# A nanobody interface with an HPr family phosphocarrier protein

The starting design was a 125-residue nanobody, modelled against a helical face of an HPr family phosphocarrier protein from a Planctomycetota bacterium. All structures and effects described here came from computation, and none was measured.

Target sequence: MSEAKATRRVTVANHTGLHIRPISLLAKLASQFRARIEVVKDRQRANAKSVLELLSLGGQPGEEFLLEAEGEDAEAAVEALARLFAQGFHEDEAQTAH

Starting nanobody sequence: QVQLVESGGGLVQAGGSLRLACIASGRTSNIFLTAWFRQAPGKEREFVAAILTDDGSAYYGESVKGRFTISRDNAKNTVYLQMNRLKPEDTAVYFCAALVFEPDDDDILSFYRFWGQGTQVTVSS

Residues are numbered sequentially along each chain, without an antibody numbering scheme. The nanobody's CDR3 lay along the target helix bearing L25, K28, L29 and Q32, while CDR2 met the helix bearing E75, A76, E79 and R83. Binder F32, in CDR1, reached both. The framework also took part: E44 and R45 engaged target R34, F47 rested on target E72, D73 and A76, and K65 paired with target E75. Each variant was built on the current lead, the best design up to that point, and compared with it.

## Contacts along the two helices

With F32L, L52I, Y59I and L99E, the binder was predicted to grip the target worse. Binder F32 had rested on target L29, A80 and R83, L52 on R83, Y59 on E75, A76 and E79, and L99 on Q32. The variant had no reliable pose, so its new contacts were unknown. Losing aromatic surface and adding a charge at a packing position could both have contributed.

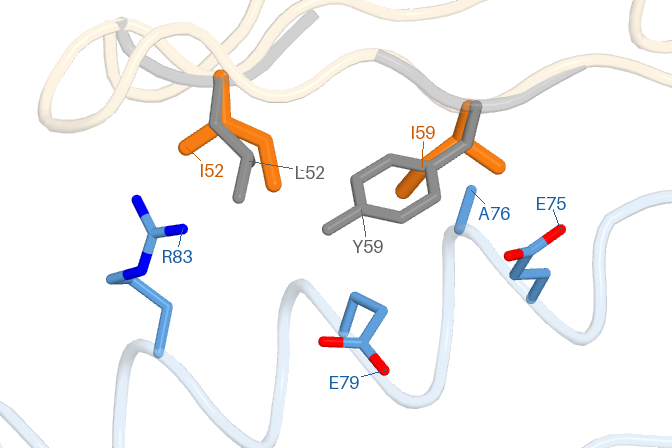
Y59I and L52I overlaid on the earlier pose near target E75, A76, E79 and R83, with old side chains gray, new ones orange and target residues blue. Throughout, dashed lines are the polar contacts of just the one model drawn; the discussion ignores those that don't recur across predictions.

When F101L and F111D were introduced in CDR3, the computed verdict was impaired binding. F101 had lain against target L25 and H90, while F111 covered L25, L29 and L84 and made a backbone hydrogen bond to K28. No trustworthy pose emerged. Aspartate is costly to bury among leucines, which made it the likelier cause, although it was not tested alone.

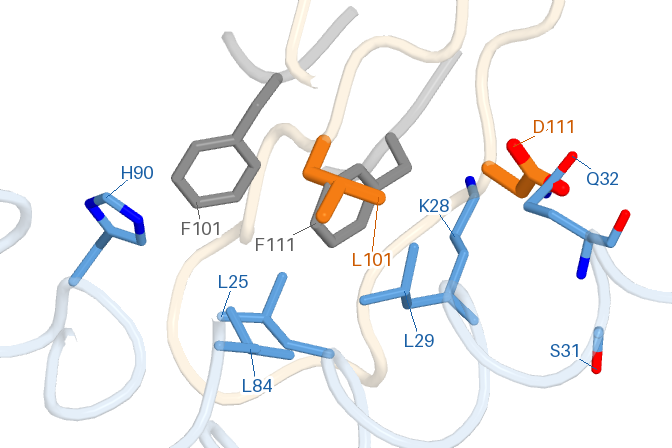
F111D and F101L overlaid on the earlier pose near target L25, K28, L29, L84 and H90.

Introducing R113W into CDR3 was expected to weaken binding. The arginine had lain against target Q32 and hydrogen-bonded to it, including to its backbone. Tryptophan is more rigid and has fewer donors, so it may not have reproduced that arrangement in this loop, but its placement was uncertain.

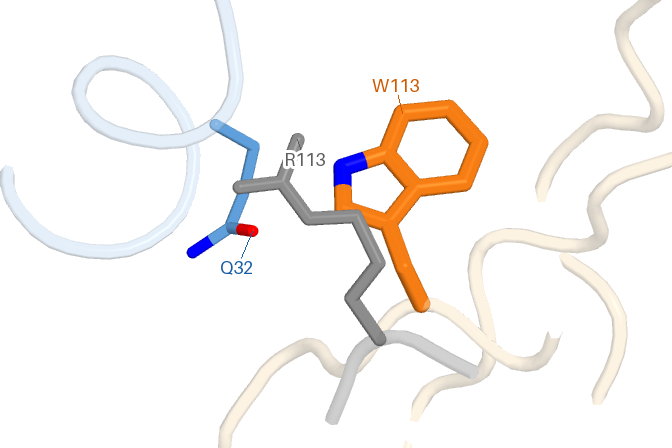
R113W beside target Q32.

Against this target, Y59N made for a much worse binder in the prediction. The CDR2 tyrosine had spread across target E75, A76 and E79, and without it the complex could not be placed reliably. The small A76 probably left room for a flat ring to lie along the helix, a surface that a short amide could not cover.

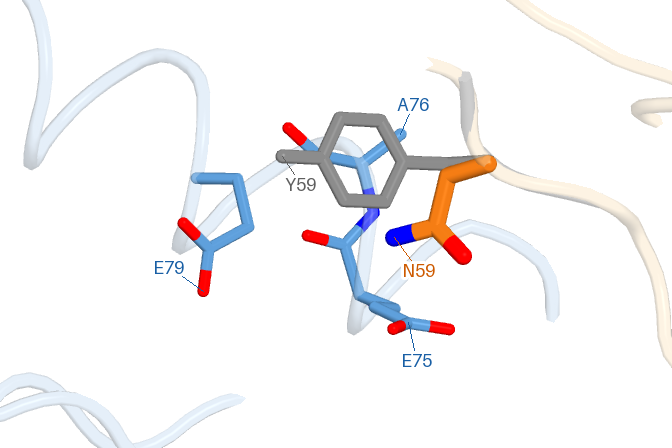
Y59N overlaid on the earlier pose near target E75, A76 and E79.

## CDR2 and CDR3 around target R83 and L25

Carrying D55E and S57A, the binder was impaired in predicted binding relative to the current lead. In CDR2, D55 had formed a salt bridge with target R83, which S57 only grazed. The charge was preserved, so the acid's length or the serine hydroxyl may have mattered; the unresolved pose could not distinguish these possibilities.

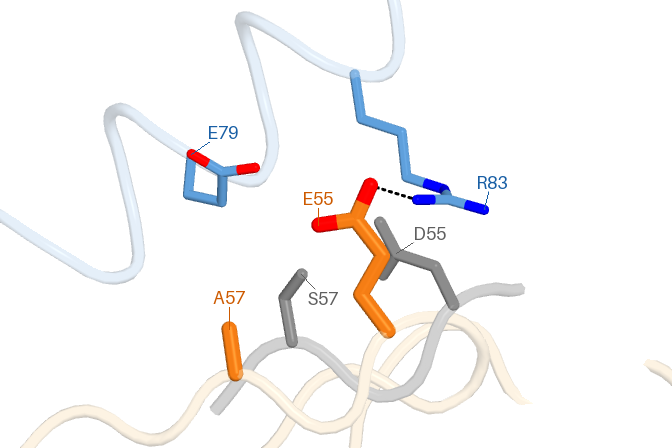
D55E and S57A near target E79 and R83.

Predicted affinity following D55W turned out lower. Although the new contacts were uncertain, this single change necessarily removed the salt bridge from position 55 to target R83. An indole can stack on arginine, but here it apparently did not make up for the lost acid.

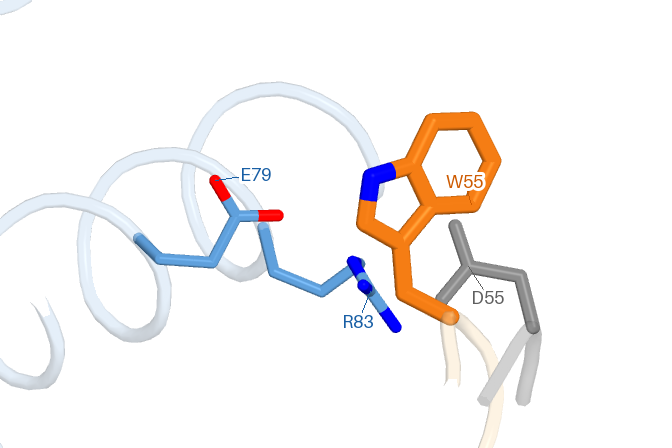
D55W near target E79 and R83.

With F101A, D107W, S110T and F111L, the modelled grip on the target was much worse. Both CDR3 rings that had met target L25 were replaced, as was the serine that hydrogen-bonded to K28; D107 had merely brushed target R21. No dependable pose resulted. Reduced nonpolar coverage was a plausible cause, but no individual change could be blamed.

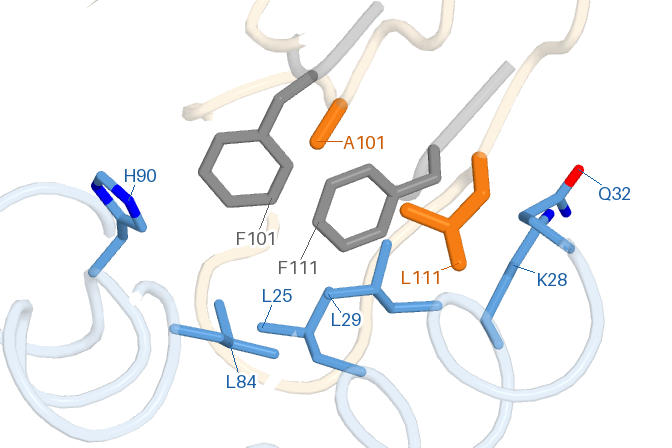
F111L and F101A overlaid on the earlier pose near target L25, L29, L84 and H90.

For L52Y and S57Y together, the computed verdict was a loss of binding strength. L52 had rested on target R83, with S57 at the margin of the same residue. Two tyrosines may have crowded this part of CDR2, though the pose was too uncertain to show it.

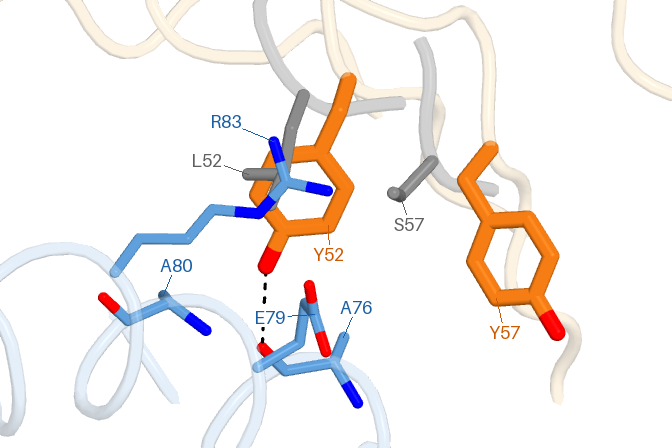
L52Y and S57Y near target A76, E79, A80 and R83.

Introducing D54N, L99F, L109N and F111L was predicted to weaken binding greatly. D54 had both lain against target R83 and formed a salt bridge with it, which neutral asparagine cannot do. In CDR3, L99 had met target Q32, L109 had skimmed L25 and H90, and F111 had covered the target's leucines. With both loops altered and no settled pose, the cause remained open.

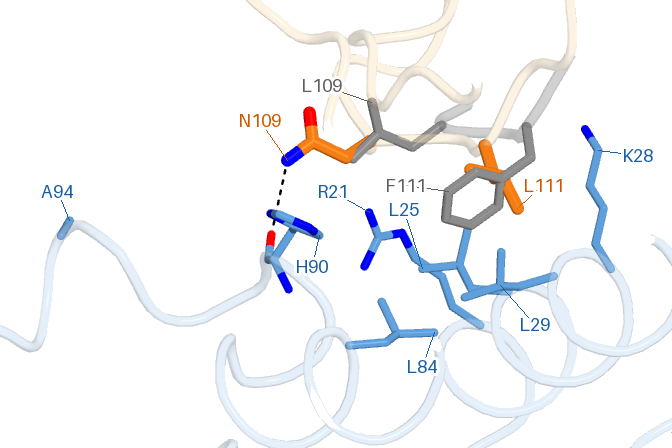
F111L and L109N near target L25, K28, L29, L84 and H90.

The pair D54W and D55L made for a far poorer predicted binder. Both aspartates had paired with target R83, and their nonpolar replacements yielded no reliable complex. The result suggested that this arginine was better served by negative charge at these positions than by bulk.

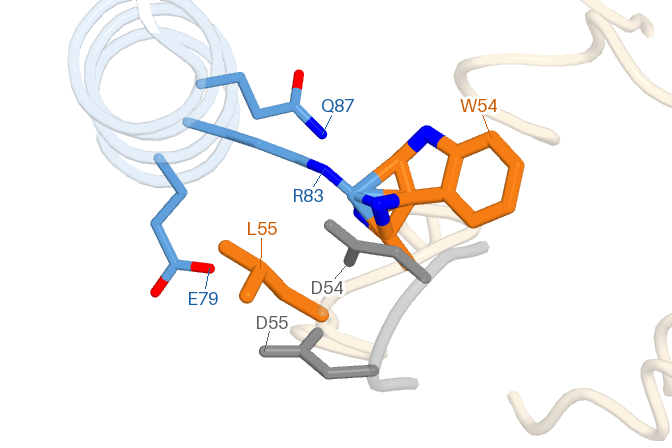
D54W and D55L near target E79, R83 and Q87.

Carrying L33F, D54G, D55E and I108V, the binder fell far below the current lead in computed binding. Binder L33, in CDR1, had only lightly touched target F33 and A80, as had I108, in CDR3, with target R21. The firmest contacts affected were again the salt bridges to R83, with one acid removed and the other lengthened. That offered a likely explanation, unconfirmed because the pose was indeterminate.

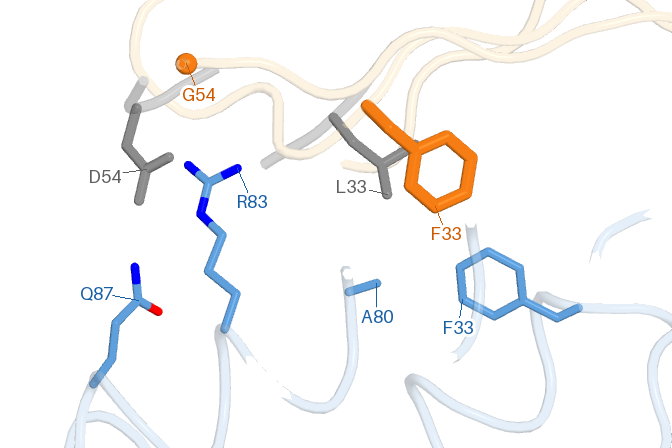
Binder changes L33F and D54G near target F33, A80 and R83.

Expected affinity following Y59A and L99F was lower. Alanine removed the ring that had spanned target E75, A76 and E79, while phenylalanine enlarged the side chain facing Q32. The new contacts could not be assigned, but the outcome agreed with Y59N in suggesting a need for the tyrosine.

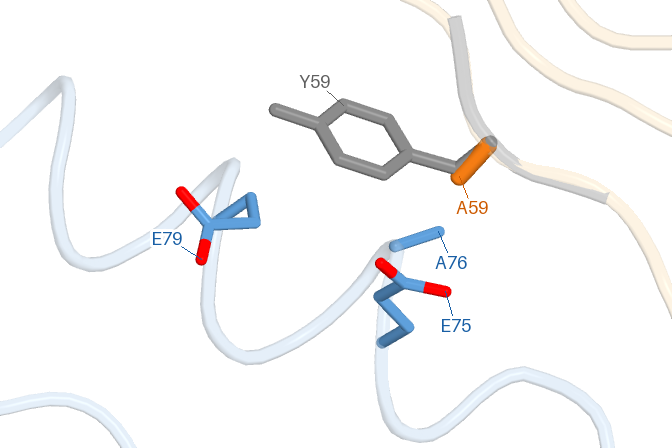
Y59A overlaid on the earlier pose near target E75, A76 and E79.

## Side-chain shape from target L25 to R83

With L109I, the binder was predicted to hold the target less well. This CDR3 leucine had made only glancing contact with target L25 and H90, so the contacts did not explain the result, and the variant's pose was unreliable. None of the changes tried so far was retained.

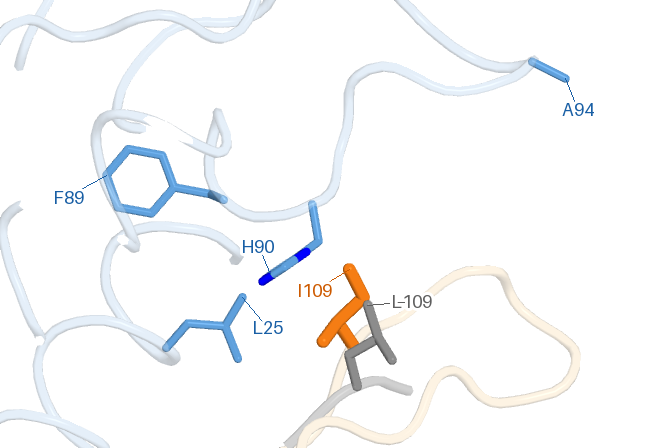
L109I near target L25, F89 and H90.

When F111V was introduced, the computed verdict was a large improvement. Phenylalanine had covered target L25, L29 and L84 and made a backbone hydrogen bond to K28. Valine gave up that bond and instead sat against K28, L29 and Q32. Elsewhere, binder F101 reached target L84 and binder L33 closed on target F33, while framework E62 lost contact with target A4.

The smaller nonpolar residue seemed to let its neighbours settle against the target. Size alone may not have been enough, since F111L had appeared in two poor variants, albeit alongside other changes. F111V became the current lead.

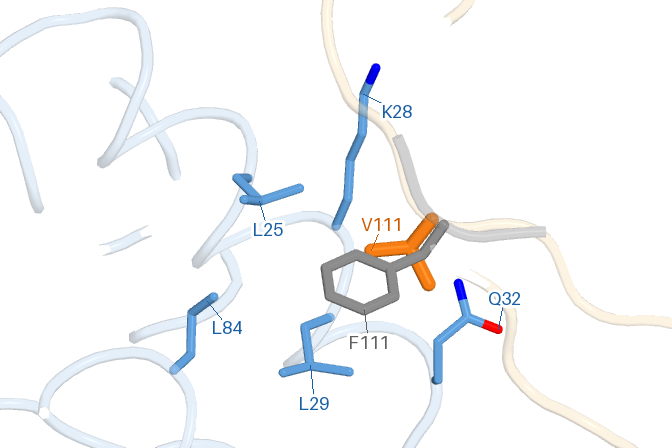
F111V among target L25, K28, L29, Q32 and L84.

Introducing L52F and S110G into this binder was predicted to improve binding. L52 by then barely reached target R83, whereas phenylalanine lay across E79, A80 and R83. Binder Y59 gained a hydrogen bond to E79, and D54 kept its salt bridge to R83 while losing close packing. Glycine surrendered the serine's hydrogen bond to target K28 and only skimmed L25 and K28.

The ring over the small A80 was the more evident source of the gain, though neither change was isolated. The earlier L52Y had come with a second tyrosine, so it had not ruled out an aromatic residue here. Both changes were carried forward.

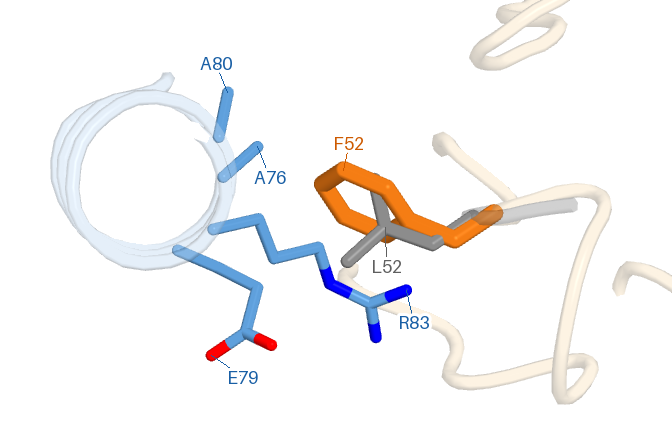
L52F beside target A76, E79, A80 and R83.

The combination of F52S, D55P, S57R and G110T made for a much weaker binder in the model. S52 no longer covered target E79 and A80, and both it and P55 barely reached R83. R57 formed a salt bridge with E79 in place of the hydrogen bond that S57 had made to R83 in the current lead. T110, like glycine, remained marginal to target L25 and K28.

The losses spread to the D54 salt bridge with R83, the Y59 hydrogen bond to E79 and the packing of binder L109 on target L25. The new ion pair apparently could not offset the dismantled network around R83, and the variant was set aside.

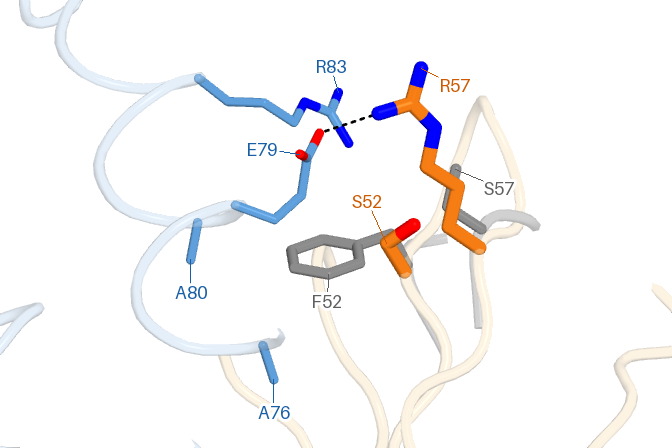
F52S and S57R near target A76, E79, A80 and R83.

Carrying F101L, D105E, V111F and R113W, all in CDR3, the binder was improved in predicted binding over the current lead. Position 101 moved from target L25 and L84 to H90, while the restored F111 covered L25 and L29 in place of valine's K28, L29 and Q32. W113 rested on Q32 and hydrogen-bonded to it, without arginine's bond to the backbone. Position 105 had no stable target contact before or after. Binder L109 gained a backbone hydrogen bond to target K28, and D54 packed against R83 again.

R113W had been unfavorable alone, and V111F reversed an earlier gain, so their effects appeared to depend on context. A smaller residue at 101 may have made room for the ring at 111, but no change could be credited individually. All four were kept.

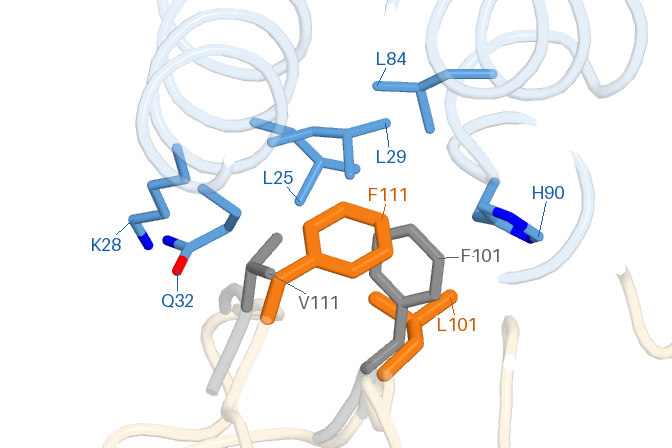
V111F and F101L near target L25, K28, L29, Q32, L84 and H90.

## The interface as a whole

This last variant was the best overall, with a confidently modelled interface and far better predicted binding than the starting design. It differed from the start by L52F, F101L, D105E, S110G and R113W.

Final nanobody sequence: QVQLVESGGGLVQAGGSLRLACIASGRTSNIFLTAWFRQAPGKEREFVAAIFTDDGSAYYGESVKGRFTISRDNAKNTVYLQMNRLKPEDTAVYFCAALVLEPDEDDILGFYWFWGQGTQVTVSS

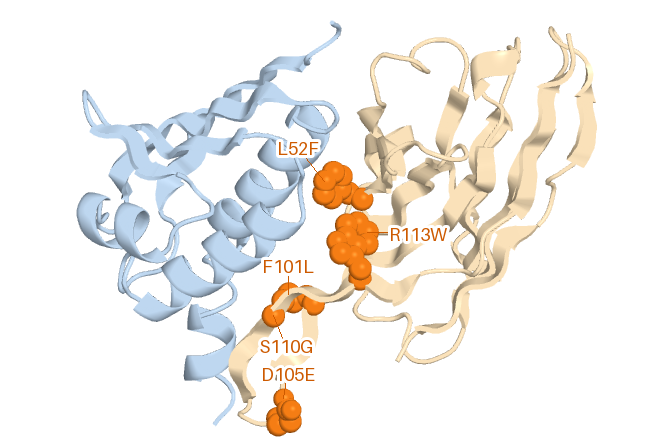
The whole final complex, with the target pale blue, the binder pale orange and side chains that differ from the start as orange spheres.

On the helix from target E75 to R83, the predictions favored aromatic rings at binder positions 52 and 59, lying over the small A80 and A76. Target R83 was best met by aspartates at 54 and 55, supported by a hydrogen bond from S57. Binder F32 spanned both helices throughout the leading designs, and framework contacts with target R34, E72, D73 and E75 persisted, although none of these was tested alone.

Around target L25, L29 and H90, the predictions favored nonpolar side chains at binder positions 101, 109 and 111, with sizes chosen together: F101 accompanied V111, and L101 accompanied F111. Target Q32 was served by L99 and a hydrogen-bond donor at 113, where tryptophan appeared to suit only the remodelled loop. The predictions weighed against shrinking Y59, replacing the acids facing R83 or substituting isoleucine at 109 and, less conclusively, against placing a negative charge at 99 or 111.